# Fitting a nanobody to the helices of a Dabb family protein

A small alanine on a helix of the target, a Dabb family protein from Oscillospiraceae, is met by all three binding loops (CDRs) of the starting nanobody. Lysines and nonpolar side chains surround it. All structures and outcomes here are computed, with changes in binding reflecting how a structure prediction rates each variant's interface rather than any measurement.

Target sequence: MIRHIVMWKLTDEAKNSNLQGFVADLQSKFKALIGLVDGLMEIELGLTYEASDYPLVLCCKFTSKEALEGYQVHPAHLAIKDCIKKNTSARIAADYEA

Starting binder sequence: QVQLVETGGGLVQPGGSLRLSCAASGFTGNILAMGWARQVPGKGLEWVSYIFGDGLTFYQDSVKGRFTISRDNAKSTVYLQMNSLKPEDTAVYYCATAEESRRSGIVPRSWGQGTQVTVSS

This is the structural model for those sequences.
């Protein structure tokens, strides 16, 4: 099993608009990838409940490294990524075997 | 449980057009996305196009610019407009949904029975 964790800084515009609606819409899109993207088992997006430099957090579980690689280039994921890029200013990630 | 009924398949010459329709009923929760997959003869199942609940779409590279997915929210119907059809588009086309579930890691899917699209001279 592969865990894929991504965290983003949000733009000031994103923080000052309907942030809860934005996150809920993104979470719905990410959930829809289960069964669409081969080997994607779990995916969840949320906001940290306390202040953080990287408050937008994505947690994924994949069956294999190959499944994670397929996800990274999958057209459905790329479409979601464009929405995130417009609302974020920095990204960090960790991938580990569990 | 969601039930899906596909229509619009058939035989068409290369360069022709078809419009597939998929009517969905029997919802018990939110539909996260709807889309089309196809079974090309001798190959596995592949996703063609998908439309998310907020209208965001994606397309497989081989169909971009030729196929357009759309939905009619009032009728719970998704459409696939297929233009400039090629013999390689010959497949059984399946409508599918991604449904919201309370169980973590589970996204129930409903599938239609499929509609044949044949592109041949």
């Amino acid at each position: 099993m592969i865990r894929h964790i991504v965290m983003w800084k949000l733009t000031d515009e994103a923080k000052n608009s309907n942030l809860q609606g934005f996150v809920a819409d993104l979470q719905s899109k990410f959930k829809a990838l289960i069964g669409l993207v081969d080997g994607l088992m779990e995916i969840e997006l949320g906001l940290t409940y306390e202040a953080s430099d990287y408050p937008l957090v994505l947690c994924c579980k994949f069956t294999s490294k190959e499944a994670l690689e397929g996800y990274q280039v999958h057209p459905a994921h790329l479409a979601i990524k464009d929405c995130i890029k417009k609302n974020t200013s920095a990204r960090i990630a960790a991938d580990y075997e569990a | 449980q969601v039930q899906l009924v596909e229509t619009g398949g058939g035989l068409v010459q290369p360069g022709g057009s078809l419009r597939l329709s998929c009517a969905a009923s029997g919802f018990t929760g939110n539909i996260l996305a709807m889309g089309w997959a196809r079974q090309v003869p001798g190959k596995g199942l592949e996703w063609v196009s998908y439309i998310f609940g907020d209208g965001l779409t994606f397309y497989q590279d081989s169909v971009k610019g030729r196929f357009t997915i759309s939905r009619d929210n009032a009728k719970s119907t998704v459409y696939l407009q297929m233009n400039s059809l090629k013999p390689e588009d010959t497949a059984v086309y399946y409508c599918a949904t991604a449904e919201e579930s309370r169980r973590s890691g589970i996204v129930p899917r409903s599938w239609g029975q499929g509609t044949q699209v044949t592109v041949s001279s």

Numbering runs sequentially along each chain and follows no antibody scheme. The alanine is target Ala32. Each trial modifies the baseline, the best design so far, and every substitution is in the binder.

## The CDR2 flank and CDR1

What happens when Leu56→Tyr places an aromatic ring in CDR2? Predicted affinity falls, and the starting design remains the baseline. Binder Leu56 rests against target Lys29, Ala79 and Cys83. The tyrosine variant cannot be placed reliably on the target, so its contacts are unknown, but the larger, more rigid side chain may fit this space poorly.

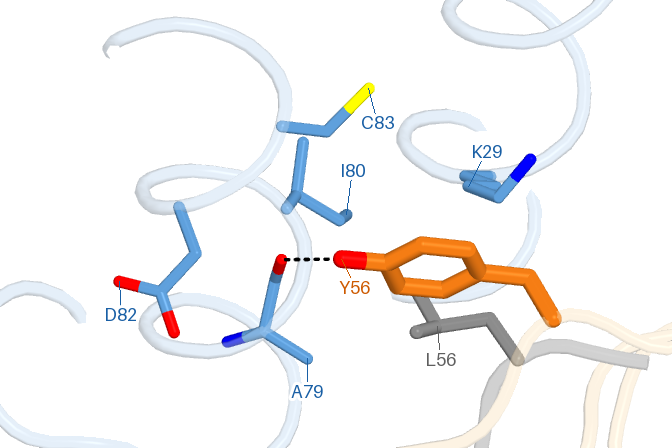
Leu56→Tyr, with the old side chain in gray, the new one in orange, and target Lys29, Ala79, Ile80, Asp82 and Cys83 in blue. Each close-up shows one of several predicted models, with close polar atoms joined by dashes; the text goes by what most predictions agree on, which may be fewer bonds.

How does Thr57→Ser, the removal of a methyl group next door, fare? Predicted affinity rises sharply, and Ser57 enters the baseline. Either side chain only grazes target Ala79, while binder Arg109 loses its packing against target Leu36. These contacts do not explain the gain.

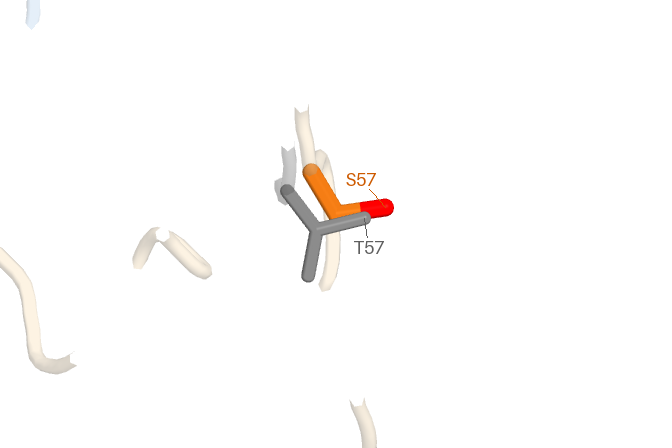
Thr57→Ser, with no target residue near enough to be drawn.

What does Leu32→Ser do in CDR1? It is predicted to be severely damaging, so leucine stays. Binder Leu32 lies across target Ser28, Lys31 and Ala32, whereas the serine variant yields no dependable model of the complex. A short, polar side chain probably cannot cover the alanine's methyl group and the lysine's hydrocarbon stem as leucine does.

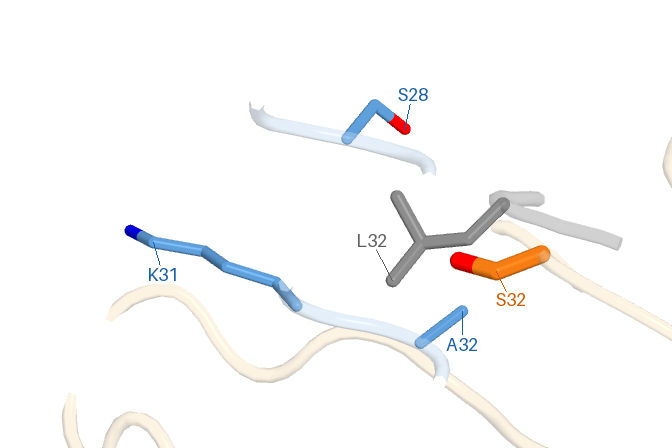
Leu32→Ser beside target Ser28, Lys31 and Ala32.

## The base of CDR2 and the CDR3 loop

What comes of combining Tyr50→Gly and Gly53→Ala in CDR2 with Pro108→Arg in CDR3? Predicted affinity rises greatly, and all three are carried forward. Binder Tyr50 gives up its packing against target Leu36, and the other two positions make no lasting contact before or after. Elsewhere, binder Glu100 and Arg109 gain packing against target Lys31 and Gly35 respectively, while binder Val107 leaves target Ile34. The nanobody may settle differently, though this trial alone cannot credit any one substitution.

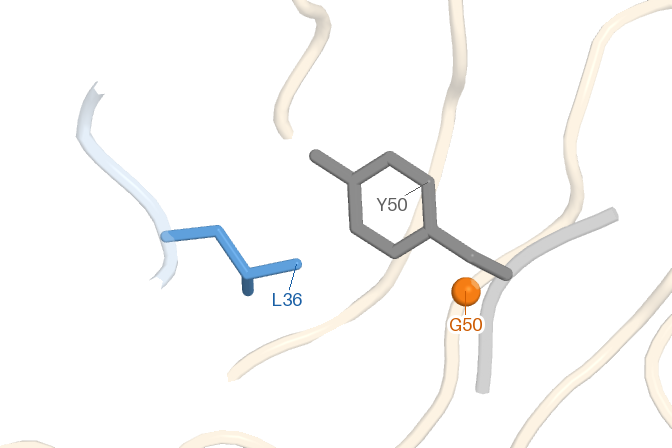
Tyr50→Gly next to target Leu36.

And if Gly50→Tyr restores just the tyrosine? Predicted affinity falls, so the baseline keeps glycine. Binder Gly50 has no stable contact, whereas Tyr50 packs against target Ala32 and Leu36 and hydrogen-bonds to the Ala32 backbone. Binder Phe58 also reaches target His74. Added contacts therefore need not improve a design. Glycine is preferred in this setting, perhaps because the ring keeps neighboring side chains from seating well.

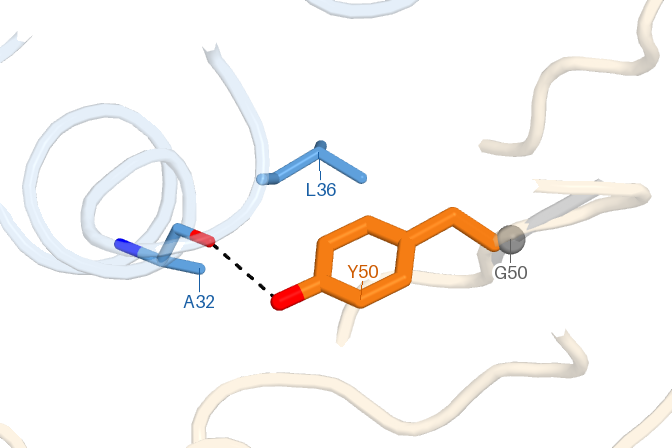
Gly50→Tyr with target Ala32 and Leu36.

What is the effect of lengthening a CDR3 side chain by Val107→Ile? The substitution is predicted to be tolerated without a clear gain, and valine stays. Binder Val107 touches target Lys31, while isoleucine touches target Ile34 instead. One nonpolar contact seems to replace another of similar worth.

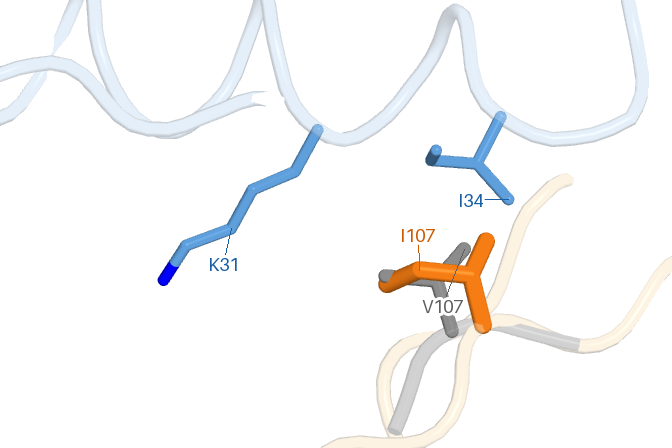
Val107→Ile near target Lys31 and Ile34.

## Around the target's lysines

How do Leu32→Tyr, Ser57→Tyr and Glu100→Asp fare together? Predicted affinity falls steeply, and none is kept. Binder Tyr32 meets target Ser28 in place of Lys31 and Ala32. Binder Asp100 retains glutamate's charge but loses both the salt bridge and the packing with target Lys31, plausibly because it is a carbon shorter. Position 57 still just brushes target Ala79.

The disturbance spreads, as binder Phe52 and Ala98 come off target Ala32 and binder Phe58 comes off target Leu36. This loss of central packing may explain the fall, but it cannot be traced to one substitution.

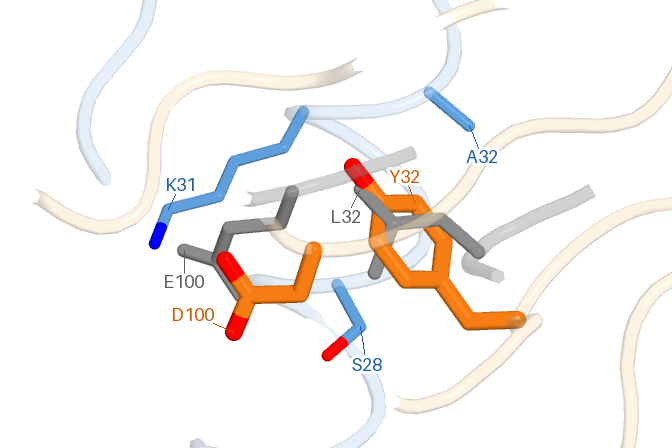
Leu32→Tyr and Glu100→Asp with target Ser28, Lys31 and Ala32.

What follows from Asp54→Thr, Tyr59→Gly and Glu100→Ile? Predicted affinity holds about level, and the baseline is unchanged. At binder position 54, the salt bridge to target Lys29 gives way to hydrogen bonds with target Asp25 and Lys29. Binder Ile100 still leans on target Lys31 but cannot pair with its charge, and position 59 stays at the fringe of target Pro75.

Meanwhile, binder Trp47 gains hydrogen bonds to target His74 and the Leu36 backbone, and binder Phe52 reaches target Leu33. Binder Arg109 loses its hydrogen bonds to the target backbone at Ala32 and Ile34. Gains and losses may cancel, which suggests that the salt bridges are replaceable.

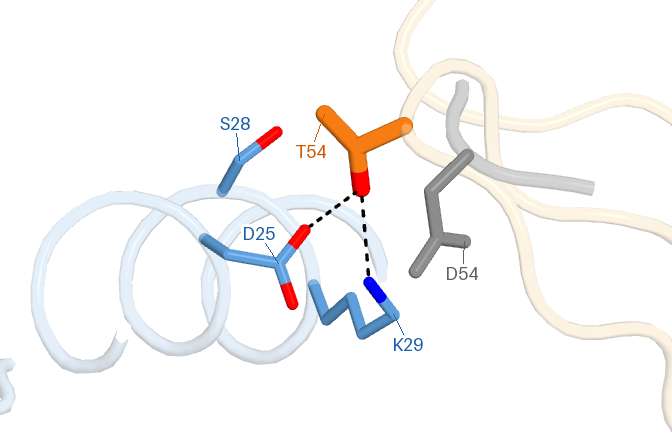
Asp54→Thr among target Asp25, Ser28 and Lys29.

How does CDR3 respond to Ile106→Pro? The substitution is predicted to be tolerated, with essentially no change, and is not adopted. Neither residue has a persistent contact with the target, and the loop apparently accommodates proline's restricted backbone here.

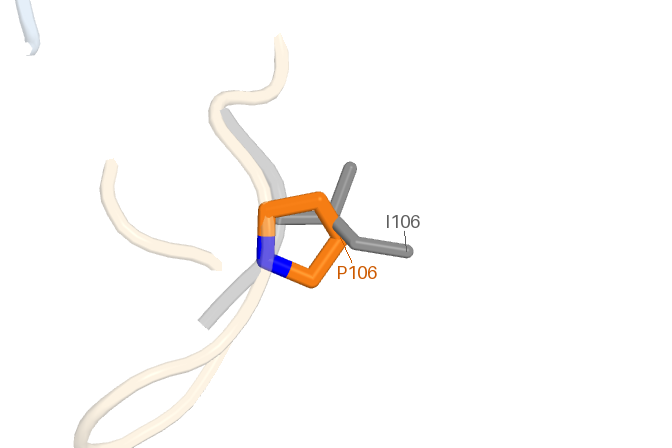
Ile106→Pro, with no target residue close enough to show.

## The CDR2 face and its neighbors

What happens with Leu32→Pro, Ala33→Thr and Phe52→Tyr? The combination is predicted to be damaging and is set aside. Binder Pro32 loses leucine's contacts with target Lys31 and Ala32, although binder Thr33 presses on that alanine, which Ala33 only skims. Binder Tyr52 keeps phenylalanine's contacts with target Lys29 and Ile80, loses target Ala32, and hydrogen-bonds to the backbone of target Ala76. Binder Trp47 adds a hydrogen bond to target His74. The new contacts seem not to repay the lost nonpolar packing, though each substitution's share is unknown.

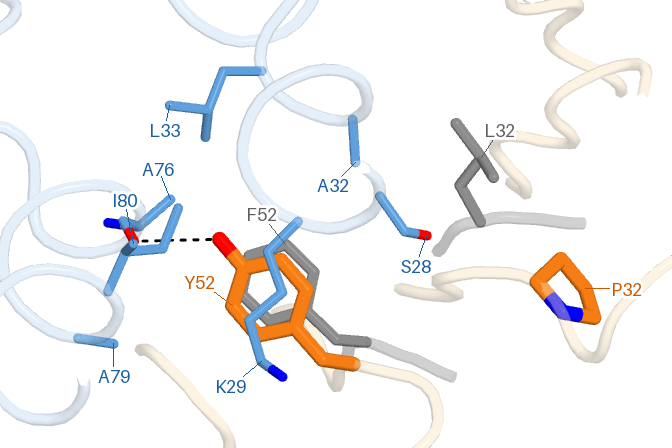
Phe52→Tyr and Leu32→Pro with target residues including Lys29, Ala32, Ala76 and Ile80.

Where do Phe52→Ser, Phe58→Ser and Tyr59→Lys lead? Predicted affinity falls a long way, and the baseline stands. Binder Phe52 ordinarily sits against target Lys29, Ala32 and Ile80, and binder Phe58 against target Leu36, Pro75 and Ala76. Binder Tyr59 scarcely reaches that proline. No trustworthy arrangement emerges for the variant, probably because serines cannot fill the largely nonpolar space the phenyl rings occupy.

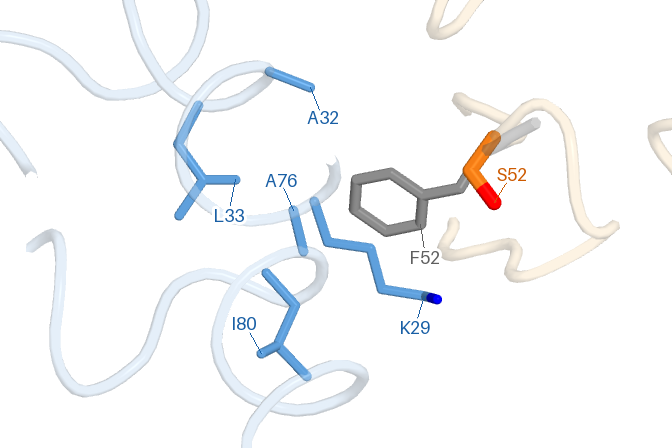
Phe52→Ser, overlaid on the baseline's pose, with target Lys29, Ala32, Leu33, Ala76 and Ile80.

What about Leu56→Phe, Ser57→Asp and Tyr59→His? Together they are predicted to be highly damaging, and all are dropped. Binder Phe56 contacts target Lys29 and Ala79 as leucine does, while positions 57 and 59 remain marginal to target Ala79 and Pro75. Binder Arg109 shifts a backbone hydrogen bond from target Ala32 to Gly35. Such modest differences leave the large fall unexplained.

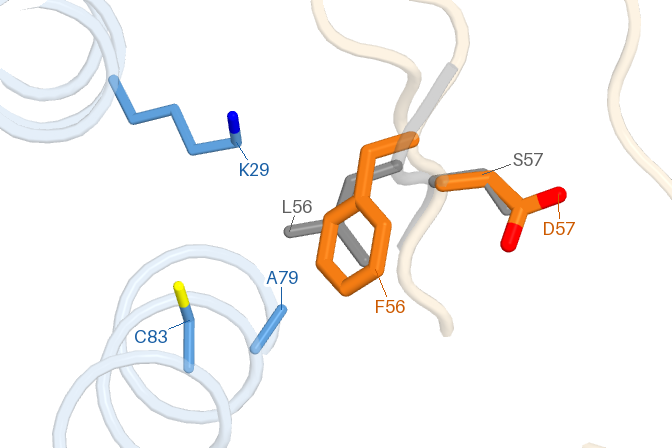
Leu56→Phe and Ser57→Asp near target Lys29, Ala79 and Cys83.

## The CDR3 edge and the center of the site

How does the design fare with Ser57→Thr, Ser104→Thr and Arg109→Ile? This set is predicted to be advantageous and becomes the baseline. Binder Arg109 hydrogen-bonds to the target backbone at Ala32 and Ile34 and lies against target Gly35 and Leu36. Isoleucine retains only the Gly35 contact. Position 57 still grazes target Ala79, and position 104 has no consistent partner.

Elsewhere, binder Trp47 gains a hydrogen bond to the backbone of target Leu36, while binder Phe52 and Asp54 gain packing against target Ala76 and Asp25 respectively. Better seating across the face may outweigh the arginine's lost bonds, but no substitution is isolated as the cause.

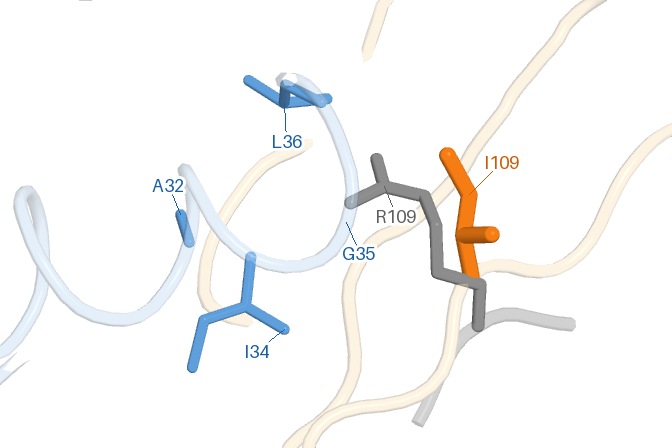
Arg109→Ile beside target Ala32, Ile34, Gly35 and Leu36.

What results from Phe52→Asp, Phe58→Gln and Ile109→Val? There is a large fall in predicted affinity, and none is retained. In the baseline, binder Phe52 nestles among target Lys29, Ala32, Leu33, Ala76 and Ile80, binder Phe58 covers target Leu36, Pro75 and Ala76, and binder Ile109 meets target Gly35. The variant's placement is too uncertain to show contacts. Putting charged and polar groups into this mostly nonpolar surface is a likely cost.

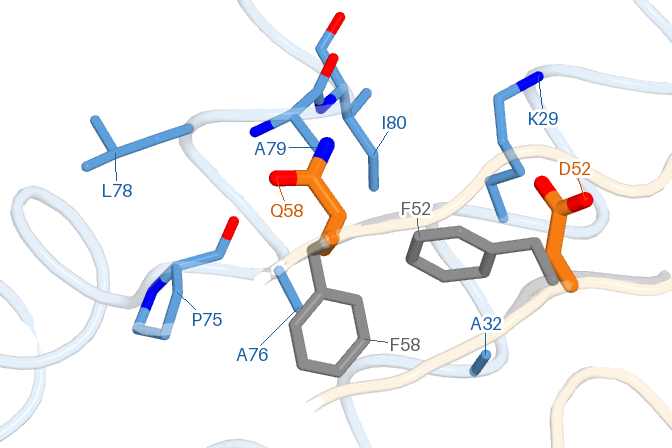
Phe52→Asp and Phe58→Gln, superimposed on the baseline's pose, with target residues including Lys29, Ala32, Pro75, Ala76 and Ile80.

What does Phe52→Val do on its own? Predicted affinity falls sharply, so phenylalanine stays. The baseline's ring spans from target Lys29, Ala32 and Leu33 to target Ala76 and Ile80, while the valine variant has no convincing docked structure. This single substitution suggests that being nonpolar is not enough, and that the position also needs the ring's reach and broad surface.

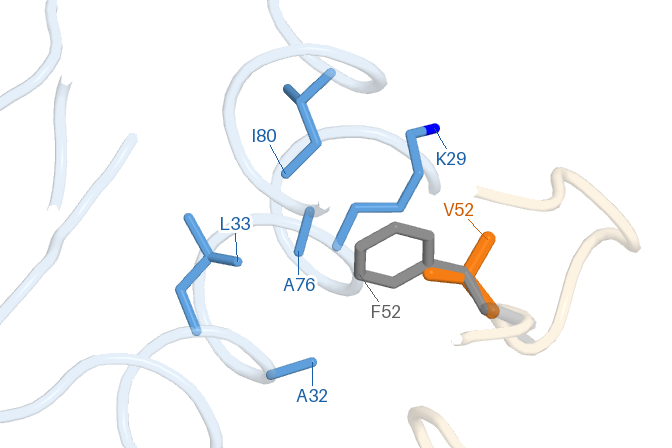
Phe52→Val, laid over the baseline's pose, with target Lys29, Ala32, Leu33, Ala76 and Ile80.

What is the effect of Ala33→Leu, Leu56→Phe and Glu100→Met? They are predicted to be strongly damaging as a group, leaving the baseline in place. Binder Leu33 reaches target Leu36, whereas alanine only brushes target Ala32, and binder Phe56 keeps the contacts with target Lys29 and Ala79. Binder Met100 loses the packing and salt bridge with target Lys31, and binder Phe52 slips off target Ala76. Crowding by the larger side chains and loss of the lysine contact could both contribute.

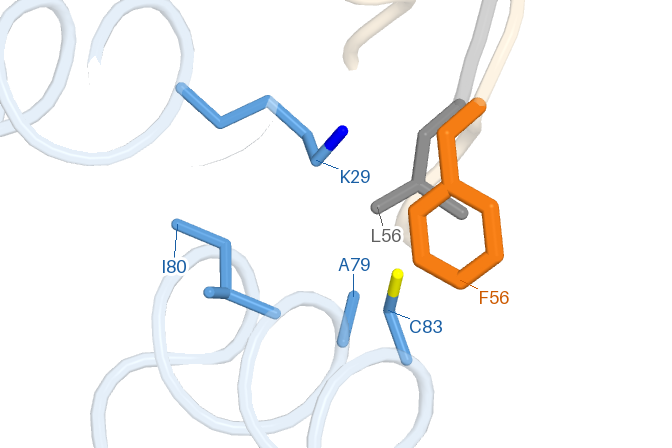
Leu56→Phe with target Lys29, Ala79, Ile80 and Cys83.

## The whole interface

The best design carries Tyr50→Gly, Gly53→Ala, Ser104→Thr, Pro108→Arg and Arg109→Ile, with position 57 back at its original threonine. Its predicted affinity is far above that of the start, and its interface is modelled with confidence.

Final binder sequence: QVQLVETGGGLVQPGGSLRLSCAASGFTGNILAMGWARQVPGKGLEWVSGIFADGLTFYQDSVKGRFTISRDNAKSTVYLQMNSLKPEDTAVYYCATAEESRRTGIVRISWGQGTQVTVSS

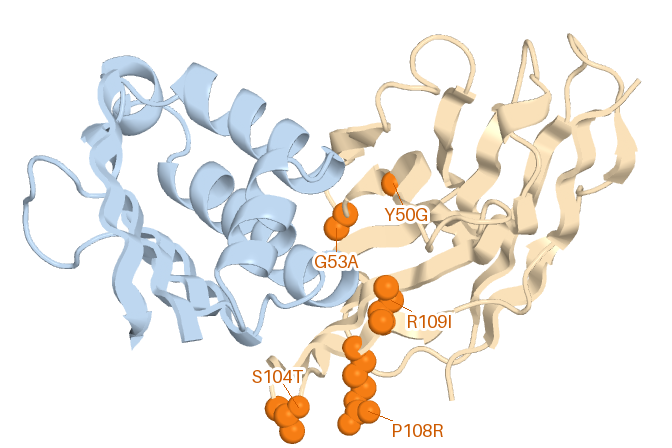
The final complex, with the target in pale blue, the binder in pale orange and side chains that differ from the start as orange spheres.

The predictions favor a binder with a closely fitted nonpolar center. Binder Phe52 bridges the target helices bearing Ala32 and Ile80, and binder Leu32 covers target Lys31 and Ala32. Single substitutions support both choices, as well as leucine over tyrosine at position 56 and glycine over tyrosine at position 50. Binder Phe58 and Trp47 supply aromatic cover around target Leu36, although the former is changed only in combination and the latter never.

At the rim, the predictions allow more freedom. Binder Asp54 and Glu100 pair with target Lys29 and Lys31, but threonine and isoleucine are tolerated there in a combination that preserves contact with both lysines. Binder position 107 accepts valine or isoleucine, and isoleucine can serve at position 109 over target Gly35.

The predictions disfavor small side chains at binder position 52, a tyrosine at 50, and every tested design that replaces Leu32 or puts an aromatic ring at 56. They lean toward preserving the packing around target Ala32, even when an alternative offers extra hydrogen bonds.